# Shaping a minibinder against PilH

A tryptophan on a helix of the PilH protein was the landmark of our target site, with arginines nearby and a methionine-bearing loop beyond. Every structure and binding effect described here was computed, and none was measured.

The target: MARIILIEDSPTDRAVFSQWLEKAGHTVVATDNAEEGLELIRSQAPDLVLMDVVLPGMSGFQATRALARDQATKDIPVLLVSTKGMETDKAWGLRQGASDYIVKPPREDDLIARIKQLVR

The starting binder, with 67 residues and three helices: SPEETEDREADLVDEAIKDFYKRKAAAEGAGGDADKITEADLMRMVEEALINGGADDMLRRFRAALQ

Here is the predicted structure of the unmutated complex.
């Protein structure tokens, strides 16, 4: 069981990902923007962040970079999820500090397996 | 501050990526040939944005990330 913060502005994806994660036995706190997400991450110290790249305001790339710079959050794995599937996007996301990058739509079993690998 | 400069230059990359996907989506909606809008076009758009923004250090980092 892991404590996961989900940052996702799509209500449909937020509901689906939350349901999959809770079914797998994880605790999920979800928000629809990166600014609130960063506050939650810093205050709750989750085991993993599941982060959409395309967000209103601060993008998932920007948020990932901010987490990687902060001593309090730099060791929390970030899994990026995005409709943007070019190799350039993946390389850039990983360079910002993400631990892994999944192109939407993910399969449920694939998402859960990748989270398991990142949270020990 | 170096961190503020790095953030501004990384934002140029983020915005160029966003613009690329807007262009690709518009081509798809107009019935154009979205298959001709490629990874090379994405890289060119990012590099042009960095050059136009005077972001030489970030241009080097972006190119290194794609190695």
């Amino acid at each position: 069981m892991a404590r996961i913060i989900l940052i996702e502005d799509s209500p449909t994806d937020r509901a689906v990902f939350s349901q999959w994660l809770e079914k797998a036995g994880h605790t999920v706190v979800a928000t629809d923007n990166a600014e609130e997400g960063l506050e939650l991450i810093r205050s709750q110290a989750p085991d993993l962040v599941l982060m959409d790249v395309v967000l209103p305001g601060m993008s998932g790339f920007q948020a990932t970079r901010a987490l990687a710079r902060d001593q309090a959050t730099k060791d929390i794995p970030v899994l990026l999820v995005s409709t943007k599937g070019m190799e350039t996007d993946k390389a850039w996301g990983l360079r910002q500090g993400a631990s892994d990058y999944i192109v939407k739509p993910p399969r449920e079993d694939d998402l859960i397996a990748r989270i398991k690998q990142l949270v020990r | 501050s170096p961190e503020e400069t790095e953030d501004r230059e990384a934002d140029l990359v983020d915005e160029a990526i966003k613009d690329f996907y807007k262009r690709k989506a518009a081509a798809e909606g107009a019935g154009g040939d979205a298959d001709k809008i490629t990874e090379a076009d994405l890289m060119r758009m990012v590099e042009e944005a960095l050059i136009n923004g005077g972001a030489d250090d970030m241009l080097r980092r972006f190119r290194a990330a794609l190695q």

That tryptophan, Trp92, lay against the binder's Ala10, Val13, Ile17 and Met58, while binder helix 2 met the target's Met86 and Thr88. Each round mutated the template, meaning the best binder so far, and only improvements were carried forward.

## Round 1: p.Phe20Trp/p.Leu42Ala

The pair p.Phe20Trp/p.Leu42Ala was predicted to destabilize the complex. Phe20 in helix 1 and Leu42 in helix 2 had both rested on target Met86, with Leu42 also reaching Thr88. The variant could not be placed reliably; enlarging one side chain while shrinking the other may have spoiled their shared fit.

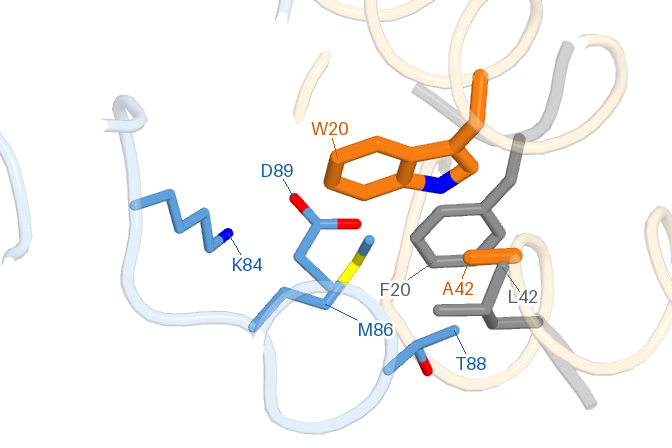
The p.Phe20Trp/p.Leu42Ala sites, with old side chains gray, new ones orange, and target Lys84, Met86, Thr88 and Asp89 blue. Throughout, dashed lines are the polar contacts of just the one model drawn; the text counts only contacts that most of the models share.

## Round 2: p.Arg61Lys/p.Phe62Lys

With p.Arg61Lys/p.Phe62Lys, the prediction was a destabilized complex. In helix 3, Arg61 had only grazed target Arg95, whereas Phe62 had leaned on target Thr88. No trustworthy pose emerged, perhaps because a charged lysine replaced a broad nonpolar ring poorly.

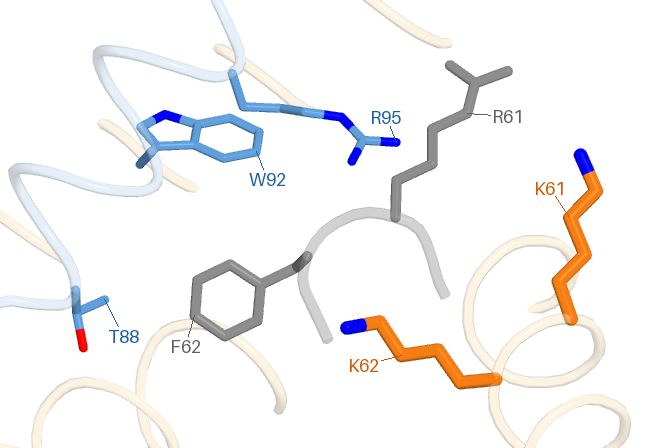
The p.Arg61Lys/p.Phe62Lys variant laid onto the template's pose, beside target Thr88, Trp92 and Arg95.

## Round 3: p.Lys24Ile/p.Ala65Leu

Together, p.Lys24Ile/p.Ala65Leu were predicted to stabilize the complex, and both entered the template. Ala65 in helix 3 had scarcely reached PilH, but leucine covered its Ala91, Trp92 and Arg95. In helix 1, Ile24 met target Lys84, where lysine had held no steady contact. Binder Tyr21 and Lys18 also gained hydrogen bonds. Added nonpolar burial plausibly helped, though neither mutation was tested alone.

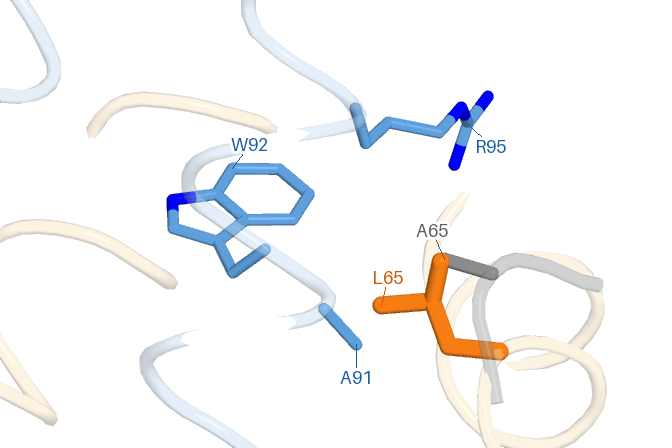
The p.Ala65Leu site with target Ala91, Trp92 and Arg95.

## Round 4: p.Val13Ile/p.Met43Tyr

Predicted stability hardly moved with p.Val13Ile/p.Met43Tyr. Isoleucine, one carbon larger, sat on target Trp92 as valine had. In helix 2, tyrosine only brushed target Thr88, which methionine had pressed against, and binder Ala10 lost touch with target Arg65.

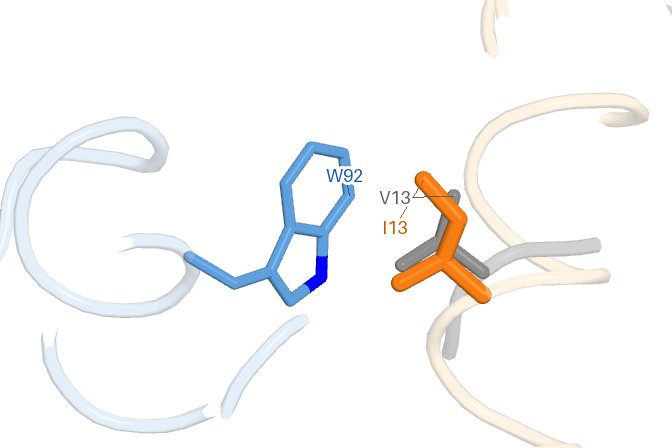
The p.Val13Ile site with target Trp92.

## Round 5: p.Glu28Pro/p.Phe62Asp

The mutations p.Glu28Pro/p.Phe62Asp were predicted to destabilize the complex severely, leaving no dependable pose. Glu28 had merely skimmed target Lys84, but proline could have disturbed helix 1. Aspartate, meanwhile, put a small charged group where a ring had covered target Thr88. Either could have been responsible.

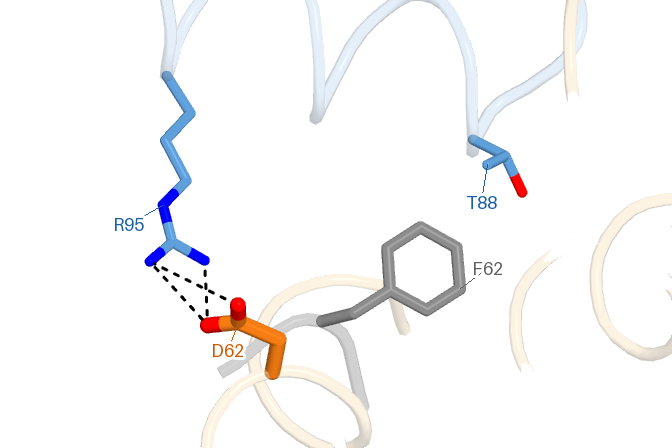
The p.Phe62Asp site with target Thr88 and Arg95.

## Round 6: p.Lys18Met/p.Met43Ile

A stabilized complex was predicted for p.Lys18Met/p.Met43Ile, which became the template. Position 18 in helix 1 traded a hydrogen bond to the backbone of target Gly57 for contact with target Val54 and Phe61, a greasy patch likely to suit flexible, nonpolar methionine. Ile43 kept the contact with target Thr88 and may also have contributed.

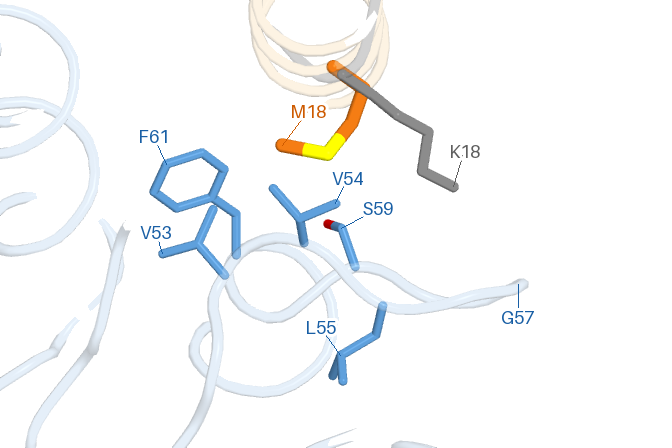
The p.Lys18Met site with target Val54, Gly57, Phe61 and their neighbours.

## Round 7: p.Asp11Ser/p.Tyr21Phe

Introducing p.Asp11Ser/p.Tyr21Phe was predicted to destabilize the complex greatly. In helix 1, Asp11 had formed a salt bridge with target Arg65, and the Tyr21 hydroxyl had hydrogen-bonded to target Ser82 and Asp89. The variant's position was uncertain, but losing the charge, the hydroxyl or both offered a likely reason.

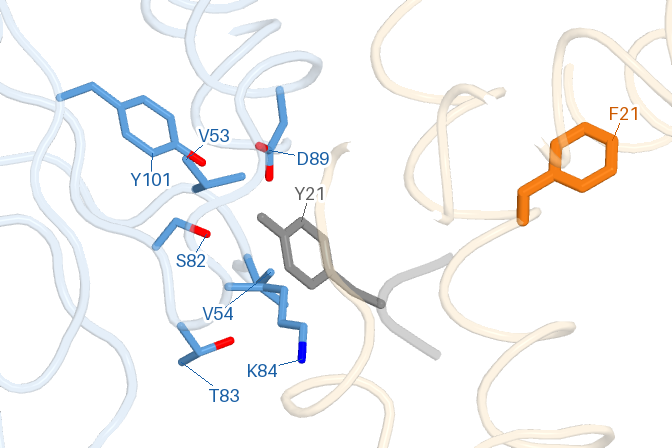
The p.Tyr21Phe site, laid onto the template's pose, with target residues including Ser82, Asp89 and Tyr101.

## Round 8: p.Asp14Leu/p.Glu39Lys

For p.Asp14Leu/p.Glu39Lys, the predicted destabilization was large. Asp14 in helix 1 had touched target Phe61, paired with Arg65 and hydrogen-bonded to Trp92. Glu39 in helix 2 had hydrogen-bonded to target Thr88 and the backbone of Glu87 and Thr88. Neither new side chain could accept hydrogen bonds, which may explain why no convincing arrangement appeared.

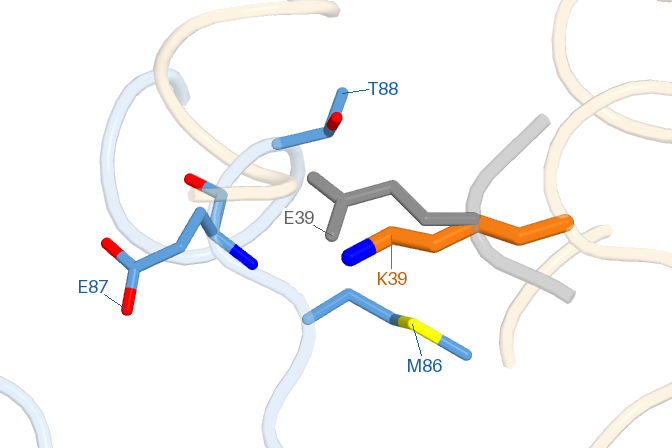
The p.Glu39Lys site, laid onto the template's pose, with target Met86, Glu87 and Thr88.

## Round 9: p.Phe20Val/p.Leu42His

The combination p.Phe20Val/p.Leu42His was predicted to destabilize the complex sharply. The shorter valine lost phenylalanine's hold on target Met86, while histidine kept that contact and hydrogen-bonded to target Thr88 and Asp89. Binder Met18, Tyr21 and Ile24 also shed contacts, suggesting that helix 1 had loosened.

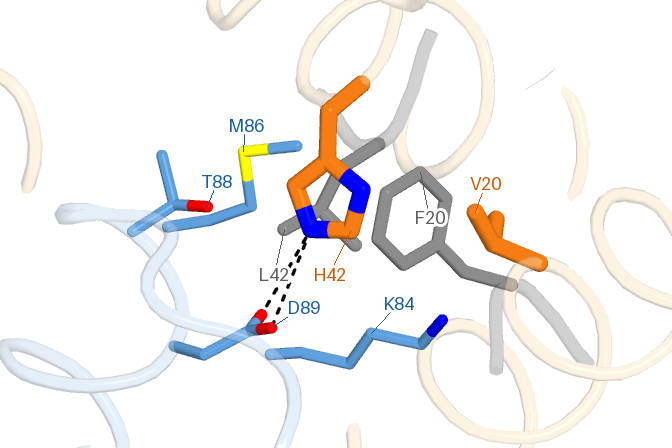
The p.Phe20Val/p.Leu42His sites with target Lys84, Met86, Thr88 and Asp89.

## Round 10: p.Ala34Arg/p.Leu42His

Destabilization was the prediction for p.Ala34Arg/p.Leu42His. Loop position 34 lost its faint touch on target Lys84. His42 preserved leucine's contacts and hydrogen-bonded to target Asp89, so the contacts did not readily explain the decline. Burying a polar ring may have been costly, and the steeper fall in round 9 hinted that Phe20 mattered too.

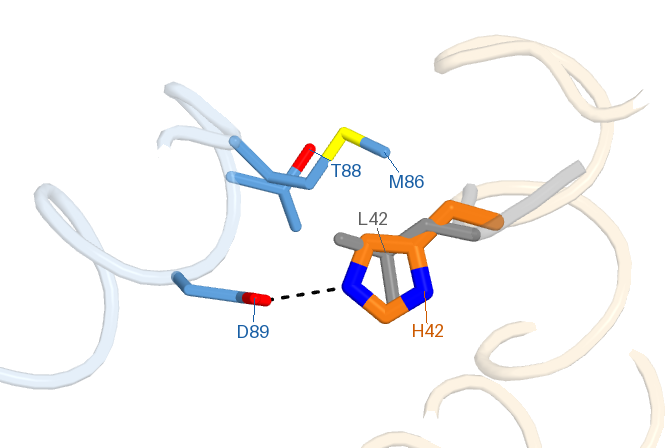
The p.Leu42His site with target Met86, Thr88 and Asp89.

## Round 11: p.Glu39Val/p.Phe62Ser

A heavily destabilized complex was predicted with p.Glu39Val/p.Phe62Ser. Valine still touched target Met86 but gave up glutamate's hydrogen bonds to Glu87 and Thr88, and serine fell short of Thr88. That threonine thus lost both polar and nonpolar partners, a probable cause.

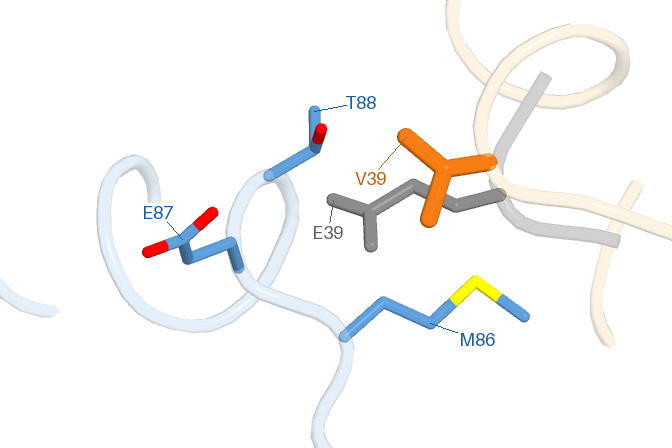
The p.Glu39Val site with target Met86, Glu87 and Thr88.

## Round 12: p.Asp7Glu/p.Met18Phe

The pair p.Asp7Glu/p.Met18Phe was predicted to destabilize the complex strongly, with no credible pose. Asp7 in helix 1 had paired with target Arg69, and glutamate retained the charge. Suspicion therefore fell on phenylalanine, possibly too rigid for methionine's niche by target Val54 and Phe61.

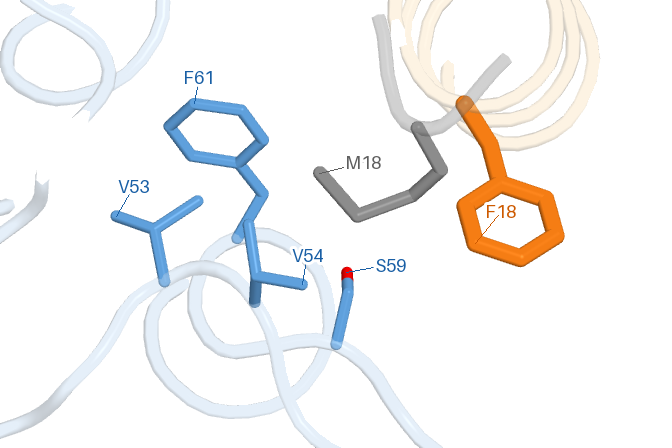
The p.Met18Phe site with target Val53, Val54, Ser59 and Phe61.

## Round 13: p.Asp7Asn/p.Val13Ile

The mutations p.Asp7Asn/p.Val13Ile left predicted stability essentially unchanged. Asparagine replaced the salt bridge to target Arg69 with a hydrogen bond, suggesting that charge was dispensable here. Ile13 stayed against target Trp92, although binder Met58 slipped off it.

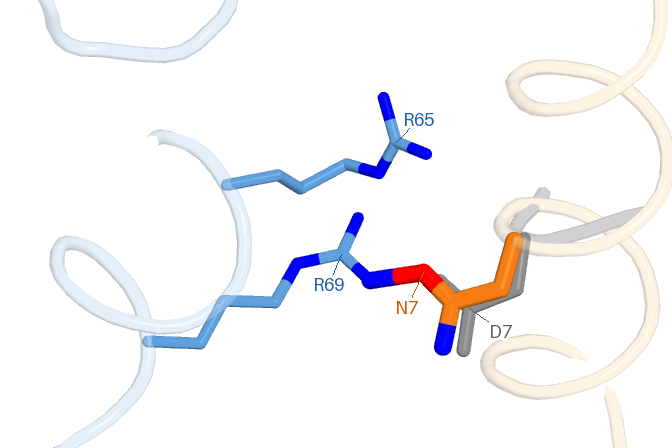
The p.Asp7Asn site with target Arg65 and Arg69.

## Round 14: p.Tyr21Arg/p.Thr38Phe

With p.Tyr21Arg/p.Thr38Phe came a large predicted destabilization. Arginine hydrogen-bonded to target Ser82 and the Thr83 backbone and salt-bridged Asp89, but lost tyrosine's packing against target Val54 and Lys84. In a binder loop, position 38 lost its light touch on target Met86. Polar bonds apparently could not replace the tyrosine ring, though Phe38 may have shared the blame.

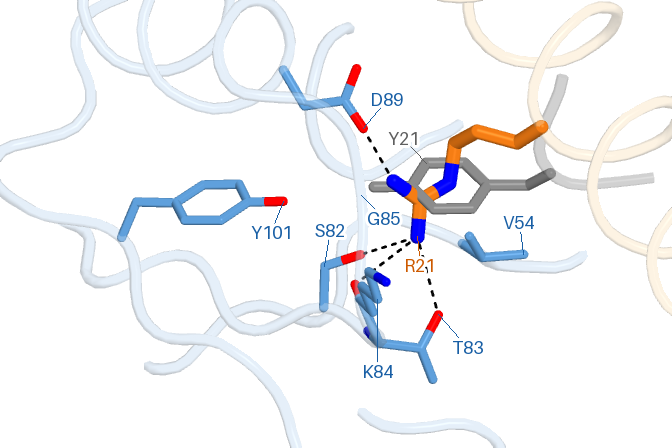
The p.Tyr21Arg site with target residues including Val54, Ser82, Thr83, Lys84 and Asp89.

## Round 15: p.Glu6Lys/p.Asp14Met

Making p.Glu6Lys/p.Asp14Met was predicted to destabilize the complex drastically, and the binder's placement was unresolved. Glu6 in helix 1 had hardly reached target Arg69. Methionine, like leucine earlier, could not reproduce Asp14's polar bonds to target Arg65 and Trp92.

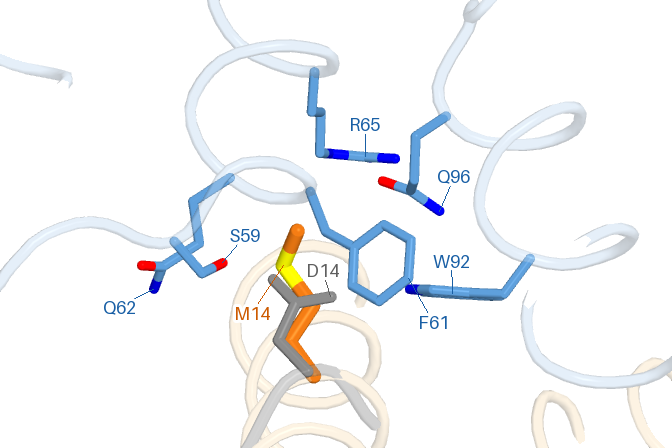
The p.Asp14Met site with target residues including Phe61, Arg65 and Trp92.

## Round 16: p.Asp19Glu/p.Ile24Lys

The pair p.Asp19Glu/p.Ile24Lys was predicted neither to stabilize nor to destabilize the complex appreciably. Position 19 stayed clear of the interface. The restored lysine lay along target Lys84 and Met86, and binder Glu28 gained a salt bridge to Lys84, while binder Met18 lost target Val54. This tolerance hinted that Leu65 had mattered more in round 3.

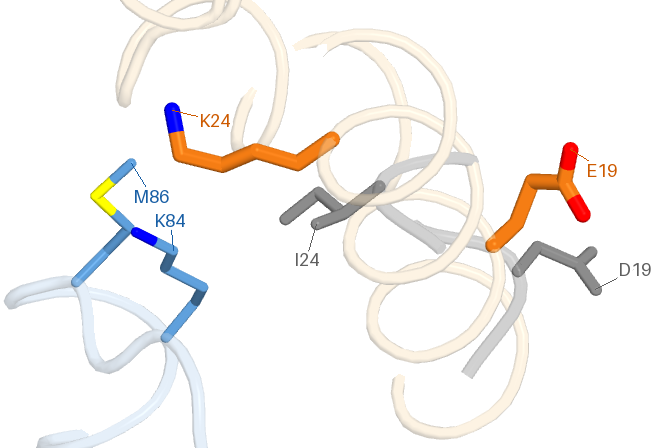
The p.Asp19Glu/p.Ile24Lys sites with target Lys84 and Met86.

## Round 17: p.Glu6Lys/p.Ala34Thr

Predicted stability held about level under p.Glu6Lys/p.Ala34Thr. Lys6 made no lasting contact, and Thr34, like alanine, only grazed target Lys84. Since Lys6 was tolerated here, losing Asp14 probably explained round 15.

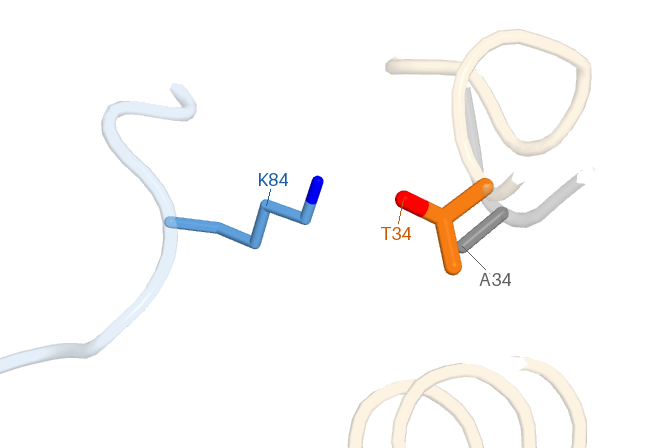
The p.Ala34Thr site with target Lys84.

## Round 18: p.Asp7Glu/p.Arg61Gln

The mutations p.Asp7Glu/p.Arg61Gln were predicted to stabilize the complex and were kept. Binder Arg61 had sat near the like charge of target Arg95; neutral glutamine hydrogen-bonded to it instead, plausibly relieving repulsion. Glu7 preserved the salt bridge to target Arg69, and its acceptance pointed to Phe18 as the trouble in round 12.

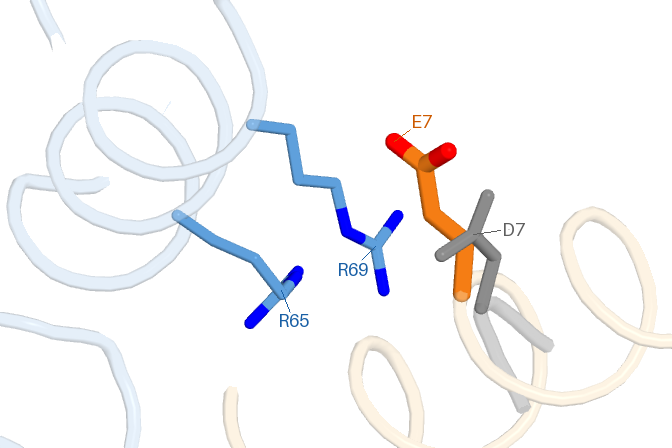
The p.Asp7Glu site with target Arg65 and Arg69.

## The combined mutations: p.Asp7Glu/p.Lys18Met/p.Lys24Ile/p.Met43Ile/p.Arg61Gln/p.Ala65Leu

The best design overall: SPEETEEREADLVDEAIMDFYKRIAAAEGAGGDADKITEADLIRMVEEALINGGADDMLRQFRALLQ

It carried the mutations of rounds 3, 6 and 18, which together were predicted to stabilize the complex greatly relative to the start, with a confidently modelled interface.

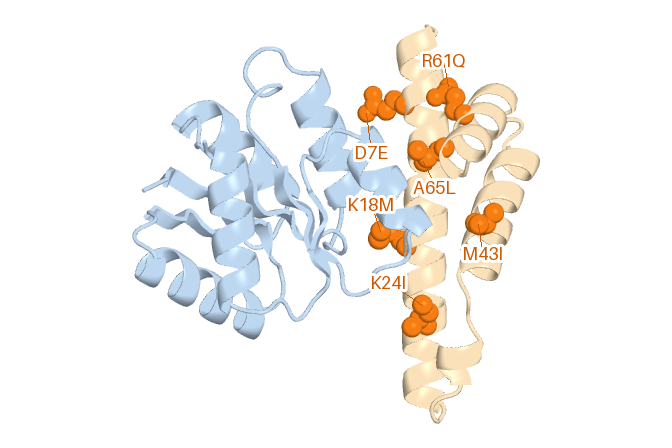
The whole final complex, with PilH pale blue, the binder pale orange and side chains differing from the start as orange spheres.

So what did PilH want from a binder? Allowing for the paired mutations, the predictions favored acidic binder residues at 11 and 14, facing target Arg65, and at 39, facing target Glu87 and Thr88. At 21 they favored tyrosine, offering both ring and hydroxyl. Around these anchors they preferred fitted nonpolar side chains: Met18 by target Val54 and Phe61, Phe20 and Leu42 on target Met86, Phe62 on target Thr88, and Leu65 joining the cluster around target Trp92. A neutral polar residue suited binder position 61, while positions 6, 7, 13, 19 and 24 allowed some variation.

The predictions argued against making the acidic anchors nonpolar or positive, putting polar residues at 42 or 62, resizing Phe20, placing a rigid ring at 18, and leaving positive charge beside target Arg95.